# Antibody variants against toxin Doc

The target is toxin Doc from Bacillales: MTTFLTKEEVISAHYFMMKKMNDADQAGVKDHGLLESAVHRPQQCVFGEDAYPNLFDKAAALLESLVKNHCFHNGNKRTAYLVTKSFLMINGKHLGMERVYAVEFIVDIAKGIHSLETTAFILKEYSVDR

The starting antibody Fv, numbered sequentially along each chain: VH: EVQLVQSGAEVKKPGSSVKVSCKASGGTFRDSAFSWVRQAPGQGLEWMGGIFLPLGRANYAQKFQGRVTITADESTSTAYMELSSLRSEDTAVYYCARTWYDNGEESHSWGQGTLVTVSS VL: NFMLTQPHSVSESPGKTVTISCTRSSGDFEGYVFYWYQQRPGSAPTTVIYRNNERPSGVPDRFSGSIDSSSNSASLTISGLKTEDEADYYCQSKNVSTNIRVFGGGTKLTVL

Co-folded model of the target and the binder:
């Protein structure tokens, strides 16, 4: 049974991350509709079945949408990574990518280089049970 | 059907190098992780290193750092392991192993092994 | 790096259950996932458990893996033992952030 983040929790994570990076003056939601869409994407169903059945499929969908939707004025990529890490954490997984590779991975998602399946594979490969 | 086919056995002199190939069929090559594992006669399995193709990242066991290079060629669907400065204790069977996603499940395959004999 | 310790050999009768342990000599299991491989004499290994407790397609459900973080151990359990299960079994850890892997010494399973 998967635990999901709320829009409010994602917004809180965004402000926390922006403050931590000394960029608090650049924080804020740019498009609430796109943010709502991104936060709810992992929960989508098609014909009564989950569109993203595995935990890492859900995480990949969340990550991709937060990277591509430009929901915030700034810090979209960094917020997307922190939120995805938090989503995995509340579902019993620790995502442990080295920083240099995490940055490259997120940039590649923004460029459309990775399919959702590949994104899920990368997230799973760099995760452990807590 | 997914197969890993490795290059043939080799006999090498001390101080030389060997490059073993591992040709993959099936699945999407770029969405793979490859490991290289060796087994000396009568001994257990020893991990040498691997390459995670989605990120282009190769990693090596400390014992082999500086002597081993692991690469891949997407155009030929082939992974390679090169071991330099060979010694007699490098005599072993060298295996490649592949992991990839297949419909949301992780799939696994091993090559048949390549005997490398190092003798003076 | 750390060492993974396995019993050198185990034996059990057909139809019974065996558990093969894999114990870290120092440090904890935080940040690591575990794998199990079967190797019959003269053959390449095959993967029987990945990421602690998952089975590749085609591996019977009588093979199961588990982790006990409090004892720093991973276990492979084989129920309903069959004579074809007689093989060497290796555990392997993977550090998920560095992708570095370490094998245990292997366990010879005899089915009497």
């Amino acid at each position: 049974m998967t635990t999901f983040l709320t829009k409010e929790e994602v917004i809180s994570a965004h402000y926390f991350m922006m403050k931590k990076m000394n960029d608090a003056d650049q924080a804020g939601v740019k498009d609430h509709g796109l943010l709502e869409s991104a936060v709810h994407r992992p929960q989508q169903c098609v014909f009564g079945e989950d569109a993203y059945p595995n935990l890492f499929d859900k995480a990949a969908a969340l990550l991709e949408s937060l990277v591509k939707n430009h929901c915030f004025h700034n810090g979209n990529k960094r917020t997307a990574y922190l939120v995805t890490k938090s989503f995995l954490m509340i579902n019993g997984k620790h995502l442990g990518m080295e920083r240099v590779y995490a940055v490259e991975f997120i940039v590649d998602i923004a460029k459309g280089i990775h399919s959702l399946e590949t994104t899920a594979f990368i997230l799973k490969e760099y995760s452990v049970d807590r | 059907e997914v197969q890993l086919v490795q290059s043939g056995a080799e006999v090498k002199k001390p101080g030389s190098s060997v490059k073993v190939s591992c040709k993959a069929s099936g699945g999407t090559f770029r969405d793979s992780a490859f490991s290289w594992v060796r087994q000396a006669p009568g001994q257990g399995l020893e991990w040498m290193g691997g390459i995670f193709l989605p990120l282009g990242r190769a990693n090596y066991a400390q014992k082999f750092q500086g002597r081993v290079t692991i690469t891949a060629d997407e155009s030929t669907s082939t992974a390679y392991m090169e071991l330099s400065s060979l010694r007699s204790e490098d005599t072993a069977v060298y295996y490649c192993a592949r992991t990839w996603y297949d419909n949301g499940e992780e799939s696994h395959s091993w090559g048949q092994g390549t005997l490398v004999t190092v003798s003076s | 790096n750390f060492m993974l310790t396995q019993p050198h050999s185990v034996s059990e009768s057909p139809g019974k259950t065996v558990t093969i342990s894999c114990t870290r000599s120092s440090g904890d299991f935080e940040g690591y996932v575990f794998y199990w491989y079967q190797q019959r004499p003269g053959s390449a290994p095959t993967t029987v458990i990945y990421r602690n407790n998952e089975r590749p397609s085609g591996v019977p459900d009588r093979f199961s893996g588990s982790i006990d973080s409090s004892s720093n151990s991973a276990s492979l359990t084989i129920s309903g033992l069959k004579t074809e299960d007689e093989a060497d079994y290796y555990c392997q850890s993977k550090n998920v952030s560095t992708n570095i892997r370490v094998f245990g010494g292997g366990t010879k399973l005899t089915v009497l």

All structures and changes in binding described here are computed predictions, not measurements.

## 1. What does asparagine in place of light Thr98 do?

Light Thr98, in CDR-L3, only grazes target Glu98. The variant is predicted to bind about as tightly as the starting design, which remains the reference. Asparagine makes the same marginal contact.

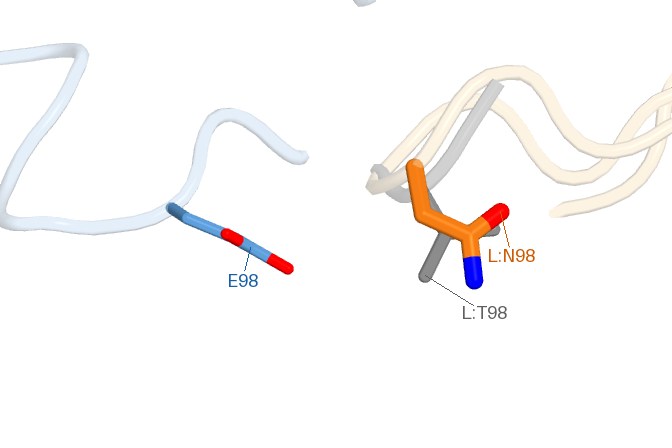
Asparagine (orange) in place of light Thr98 (gray), with target Glu98 (blue). In every panel, a dashed line is a polar contact in that particular model; a bond that most other predictions lack is treated as absent in the text.

## 2. How does arginine in place of heavy Asn103 fare?

This CDR-H3 asparagine hydrogen-bonds through its backbone to target Glu117. Predicted binding is essentially unchanged. Arginine keeps that bond, which needs no particular side chain, and adds no salt bridge.

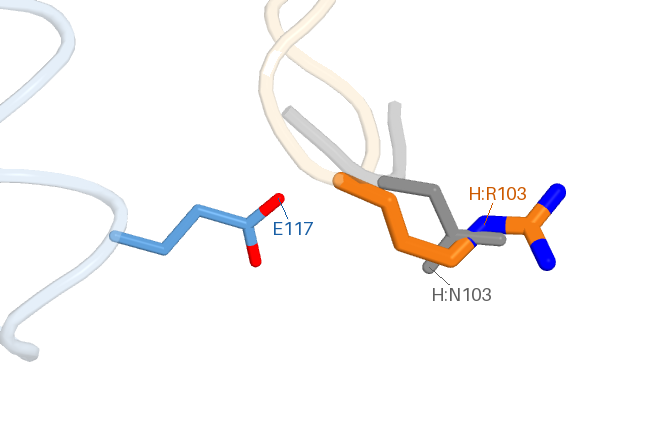
Arginine in place of heavy Asn103, with target Glu117.

## 3. What happens with glutamate in place of heavy Arg57?

From CDR-H2, the arginine forms a salt bridge with target Glu98, rests against target Tyr101 and hydrogen-bonds to target Tyr126. The variant is predicted to bind much like the reference. Glutamate keeps the tyrosine contacts, suggesting that the lost salt bridge contributes little.

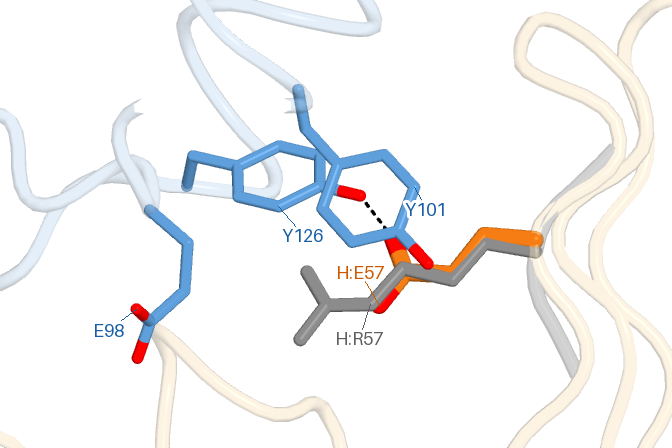
Glutamate in place of heavy Arg57, with target Glu98, Tyr101 and Tyr126.

## 4. What about tyrosine in place of heavy Phe52?

This CDR-H2 ring lies against Phe121, Ile122, Glu125 and Tyr126 on a target helix. The variant is predicted to bind far more weakly. It cannot be placed reliably on the target, so its contacts are unknown. Possibly the added hydroxyl finds neither room nor a hydrogen-bond partner in this largely hydrophobic patch.

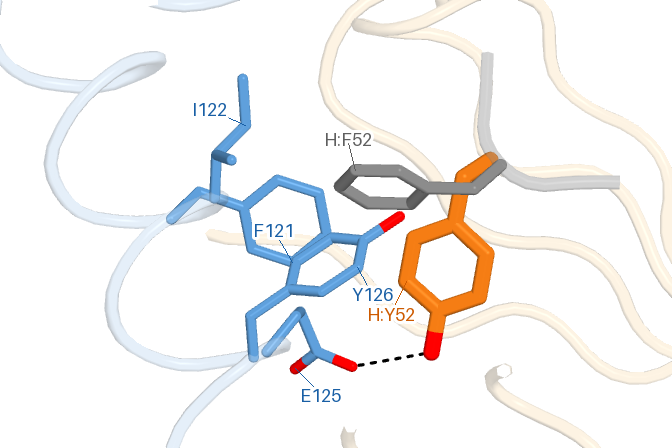
Tyrosine in place of heavy Phe52, with target Phe121, Ile122, Glu125 and Tyr126.

## 5. What does leucine in place of light Asn99 do?

The asparagine, in CDR-L3, hydrogen-bonds to target Tyr126. With leucine, the antibody is predicted to bind more tightly and becomes the reference. Leucine lies against target Glu125 and Tyr126, while light Ser97 gains a hydrogen bond to the backbone of target Gly96. Nonpolar contact may suit this aromatic ring better than the original polar bond.

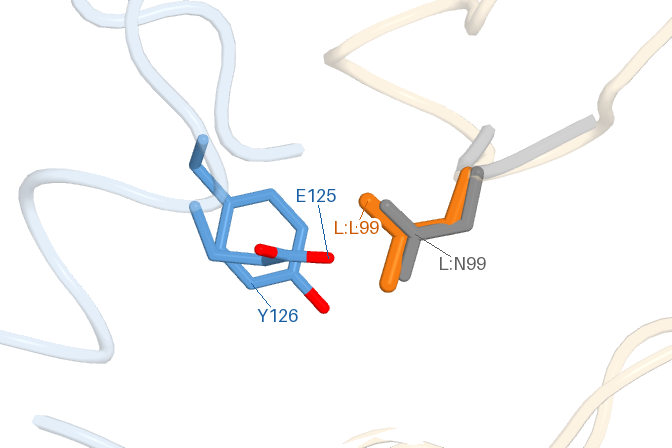
Leucine in place of light Asn99, with target Glu125 and Tyr126.

## 6. How does tryptophan in place of light Glu30 fare?

This CDR-L1 glutamate makes no lasting contact with the target. Predicted binding stays about level, and the reference stands. Tryptophan reaches target His94 and Arg130, but these peripheral contacts apparently add little.

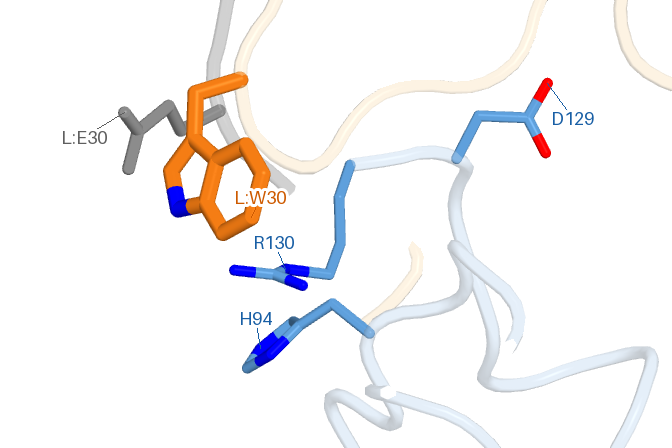
Tryptophan in place of light Glu30, with target His94, Asp129 and Arg130.

## 7. What follows from isoleucine in place of heavy Gly104?

The glycine, in CDR-H3, brushes target Asn54 and Lys124. The variant is predicted to bind more weakly and is set aside. Isoleucine only skims target Asn54, although heavy Tyr101 gains hydrogen bonds to target Asn54 and Asp57, and heavy Glu106 forms a salt bridge with target Lys124. These gains do not explain the result; a branched side chain may strain the loop.

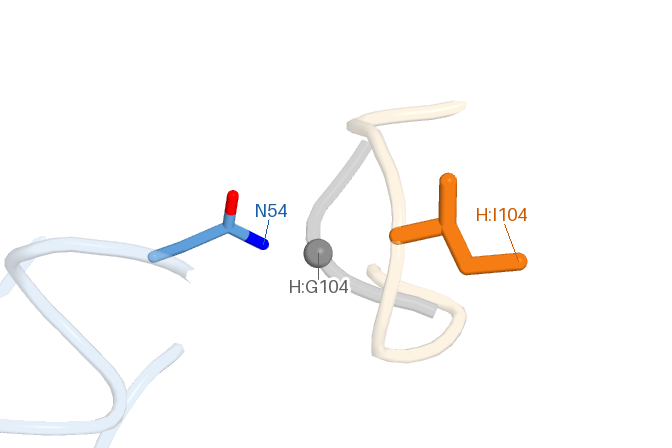
Isoleucine in place of heavy Gly104, with target Asn54.

## 8. What happens with leucine in place of heavy Pro54?

This CDR-H2 proline sits against target Phe121 and Ile122. The prediction is much weaker binding than the reference. Leucine touches target Thr118 instead, and light Leu99 loses contact with target Glu125. Proline's compact, rigid ring probably fits the hydrophobic patch while holding the loop in shape.

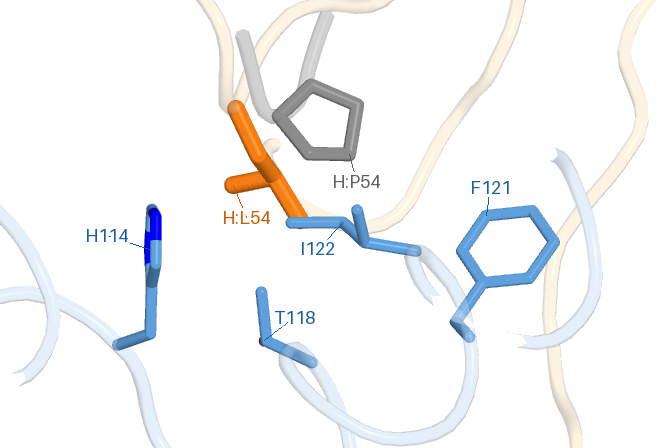
Leucine in place of heavy Pro54, with target His114, Thr118, Phe121 and Ile122.

## 9. What about valine in place of heavy Leu53?

The leucine, also in CDR-H2, has no consistent target contact. This variant is predicted to bind more tightly and takes over as the reference. Valine has no such contact either, but heavy Asp31 now meets target Phe121, the backbone of heavy Gly104 hydrogen-bonds to target Asn54, and heavy Glu106 forms a salt bridge with target Lys124. The effect seems indirect, perhaps because a smaller side chain lets the loops settle differently.

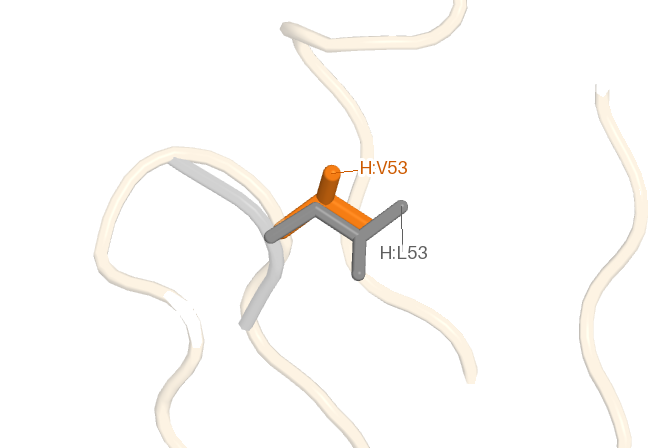
Valine in place of heavy Leu53, with no target residue near enough to show.

## 10. What does tyrosine in place of heavy Arg30 do?

This CDR-H1 arginine lightly touches target Ile113, His114 and Thr118. With tyrosine, the antibody is predicted to bind far more weakly. The ring rests on target Thr118, which does not account for the drop. Arginine's charge or flexibility may matter.

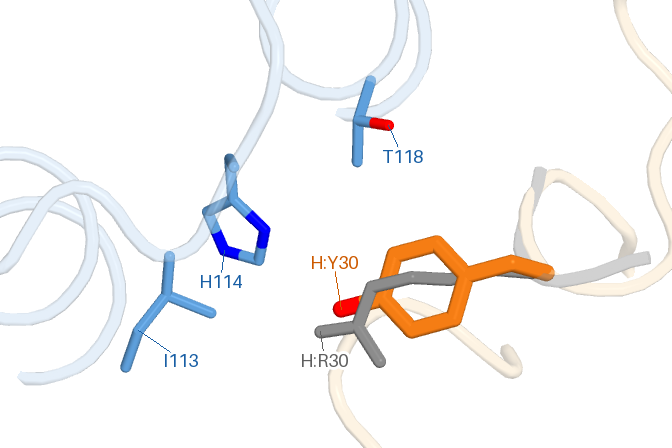
Tyrosine in place of heavy Arg30, with target Ile113, His114 and Thr118.

## 11. How does glycine in place of heavy Pro54 fare?

In the current reference, the proline contacts target Thr118, Phe121 and Ile122. Predicted binding is far weaker. Glycine merely grazes target Asp108 and His114, and the interface shifts: heavy Leu55 and Arg57 reach target Phe105 and Glu104 respectively, while heavy Asp31 leaves target Phe121. Like leucine, glycine gives up the hydrophobic patch, suggesting that proline's particular shape counts.

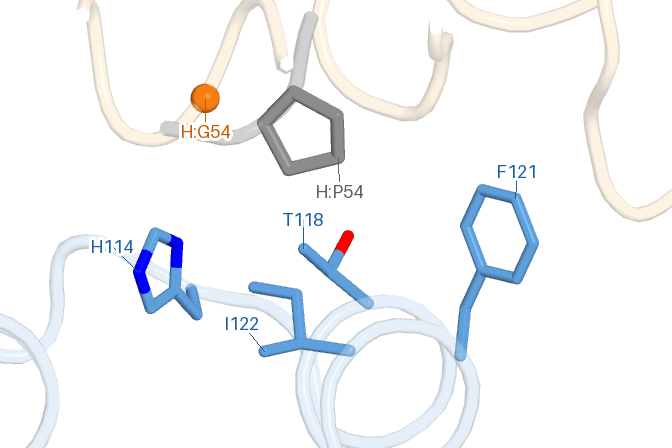
Glycine in place of heavy Pro54, with target His114, Thr118, Phe121 and Ile122.

## 12. What follows from threonine in place of heavy Arg57?

The arginine engages target Glu98, Tyr101 and Tyr126. Predicted binding hardly moves, so arginine stays. Threonine retains only the contact with target Tyr101. Together with the glutamate variant, this suggests that the polar bonds here are dispensable.

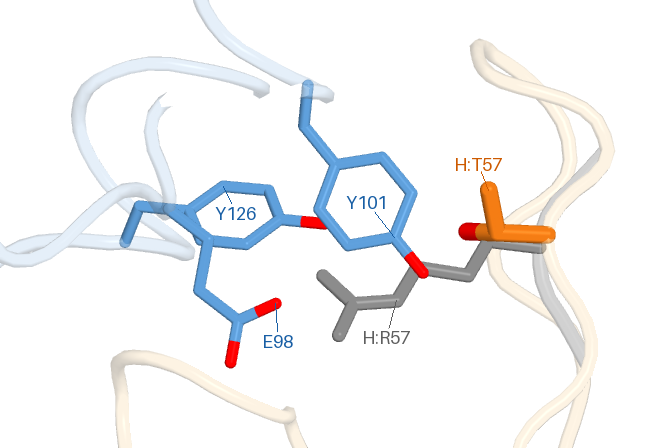
Threonine in place of heavy Arg57, with target Glu98, Tyr101 and Tyr126.

## 13. What happens with asparagine in place of heavy Asp31?

This CDR-H1 aspartate hydrogen-bonds to target Thr118 and lies against it and target Phe121. The variant is predicted to bind more tightly, making it the reference. Asparagine keeps those contacts and adds a hydrogen bond to target Glu117, while heavy Tyr101 gains one to target Asp57. A neutral amide can donate a hydrogen bond to a carboxylate that aspartate would repel, which likely explains the gain.

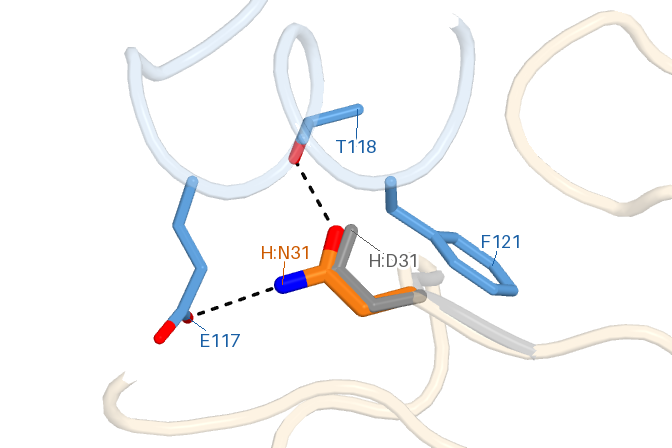
Asparagine in place of heavy Asp31, with target Glu117, Thr118 and Phe121.

## 14. What about tryptophan in place of light Val96?

The valine, in CDR-L3, nestles against target Tyr126, Ser127 and Val128. The variant is predicted to bind more weakly than the reference. Tryptophan keeps target Val128 but otherwise moves to target His94, Leu95 and Gly96, and light Lys94 and Ser97 lose their hydrogen bonds to the target backbone. The bulky ring probably displaces the loop.

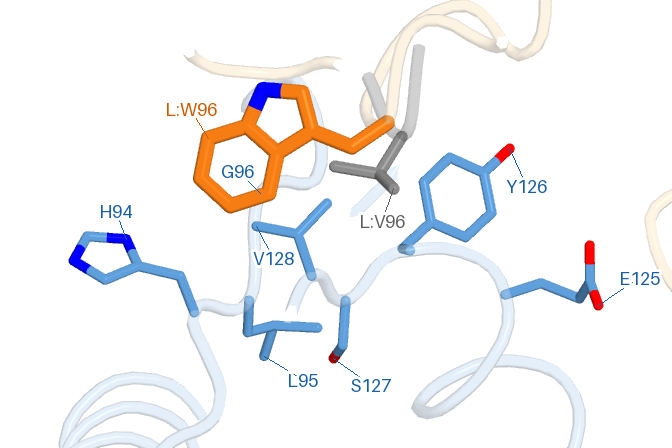
Tryptophan in place of light Val96, with target His94 to Gly96 and Glu125 to Val128.

## 15. What does asparagine in place of light Lys94 do?

This CDR-L3 lysine forms a salt bridge with target Glu125 and hydrogen-bonds to its backbone. Binding is predicted to be about the same, and the reference is kept. Asparagine makes no stable target contact, and heavy Tyr101 loses its bond to target Asp57. Such polar bonds may barely repay the cost of shedding water.

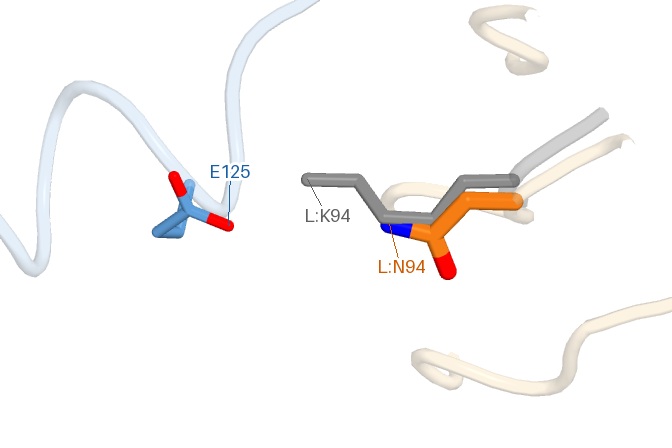
Asparagine in place of light Lys94, with target Glu125.

## Which design ranks highest?

Variant 13 combines leucine in place of light Asn99, valine in place of heavy Leu53 and asparagine in place of heavy Asp31. It is predicted to bind far more tightly than the start, with a confidently modelled interface.

Its sequence: VH: EVQLVQSGAEVKKPGSSVKVSCKASGGTFRNSAFSWVRQAPGQGLEWMGGIFVPLGRANYAQKFQGRVTITADESTSTAYMELSSLRSEDTAVYYCARTWYDNGEESHSWGQGTLVTVSS VL: NFMLTQPHSVSESPGKTVTISCTRSSGDFEGYVFYWYQQRPGSAPTTVIYRNNERPSGVPDRFSGSIDSSSNSASLTISGLKTEDEADYYCQSKNVSTLIRVFGGGTKLTVL

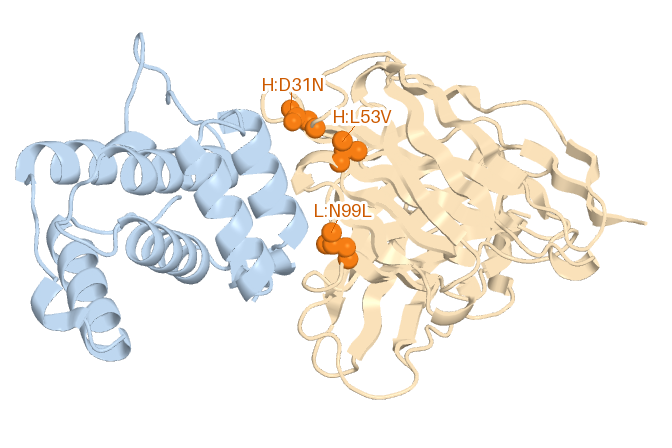
The final complex, with the target pale blue, the antibody pale orange and the substituted side chains as orange spheres.

## What does this target want from a binder?

The predictions favor hydrophobic contact along the target helix bearing Phe121, Ile122 and Tyr126, supplied by phenylalanine at heavy 52, proline at heavy 54 and leucine at light 99. They also favor a neutral hydrogen-bond donor at heavy 31, near target Glu117, and compact valines at heavy 53 and light 96. Heavy Tyr101 and light Arg51 engage the same helix, though neither is varied.

Heavy 57 and 103 and light 30, 94 and 98 tolerate the substitutions tried, so a visible contact need not mean tighter predicted binding. The predictions argue against tyrosine at heavy 30 or 52, leucine or glycine at heavy 54, and extra bulk at heavy 104 or light 96.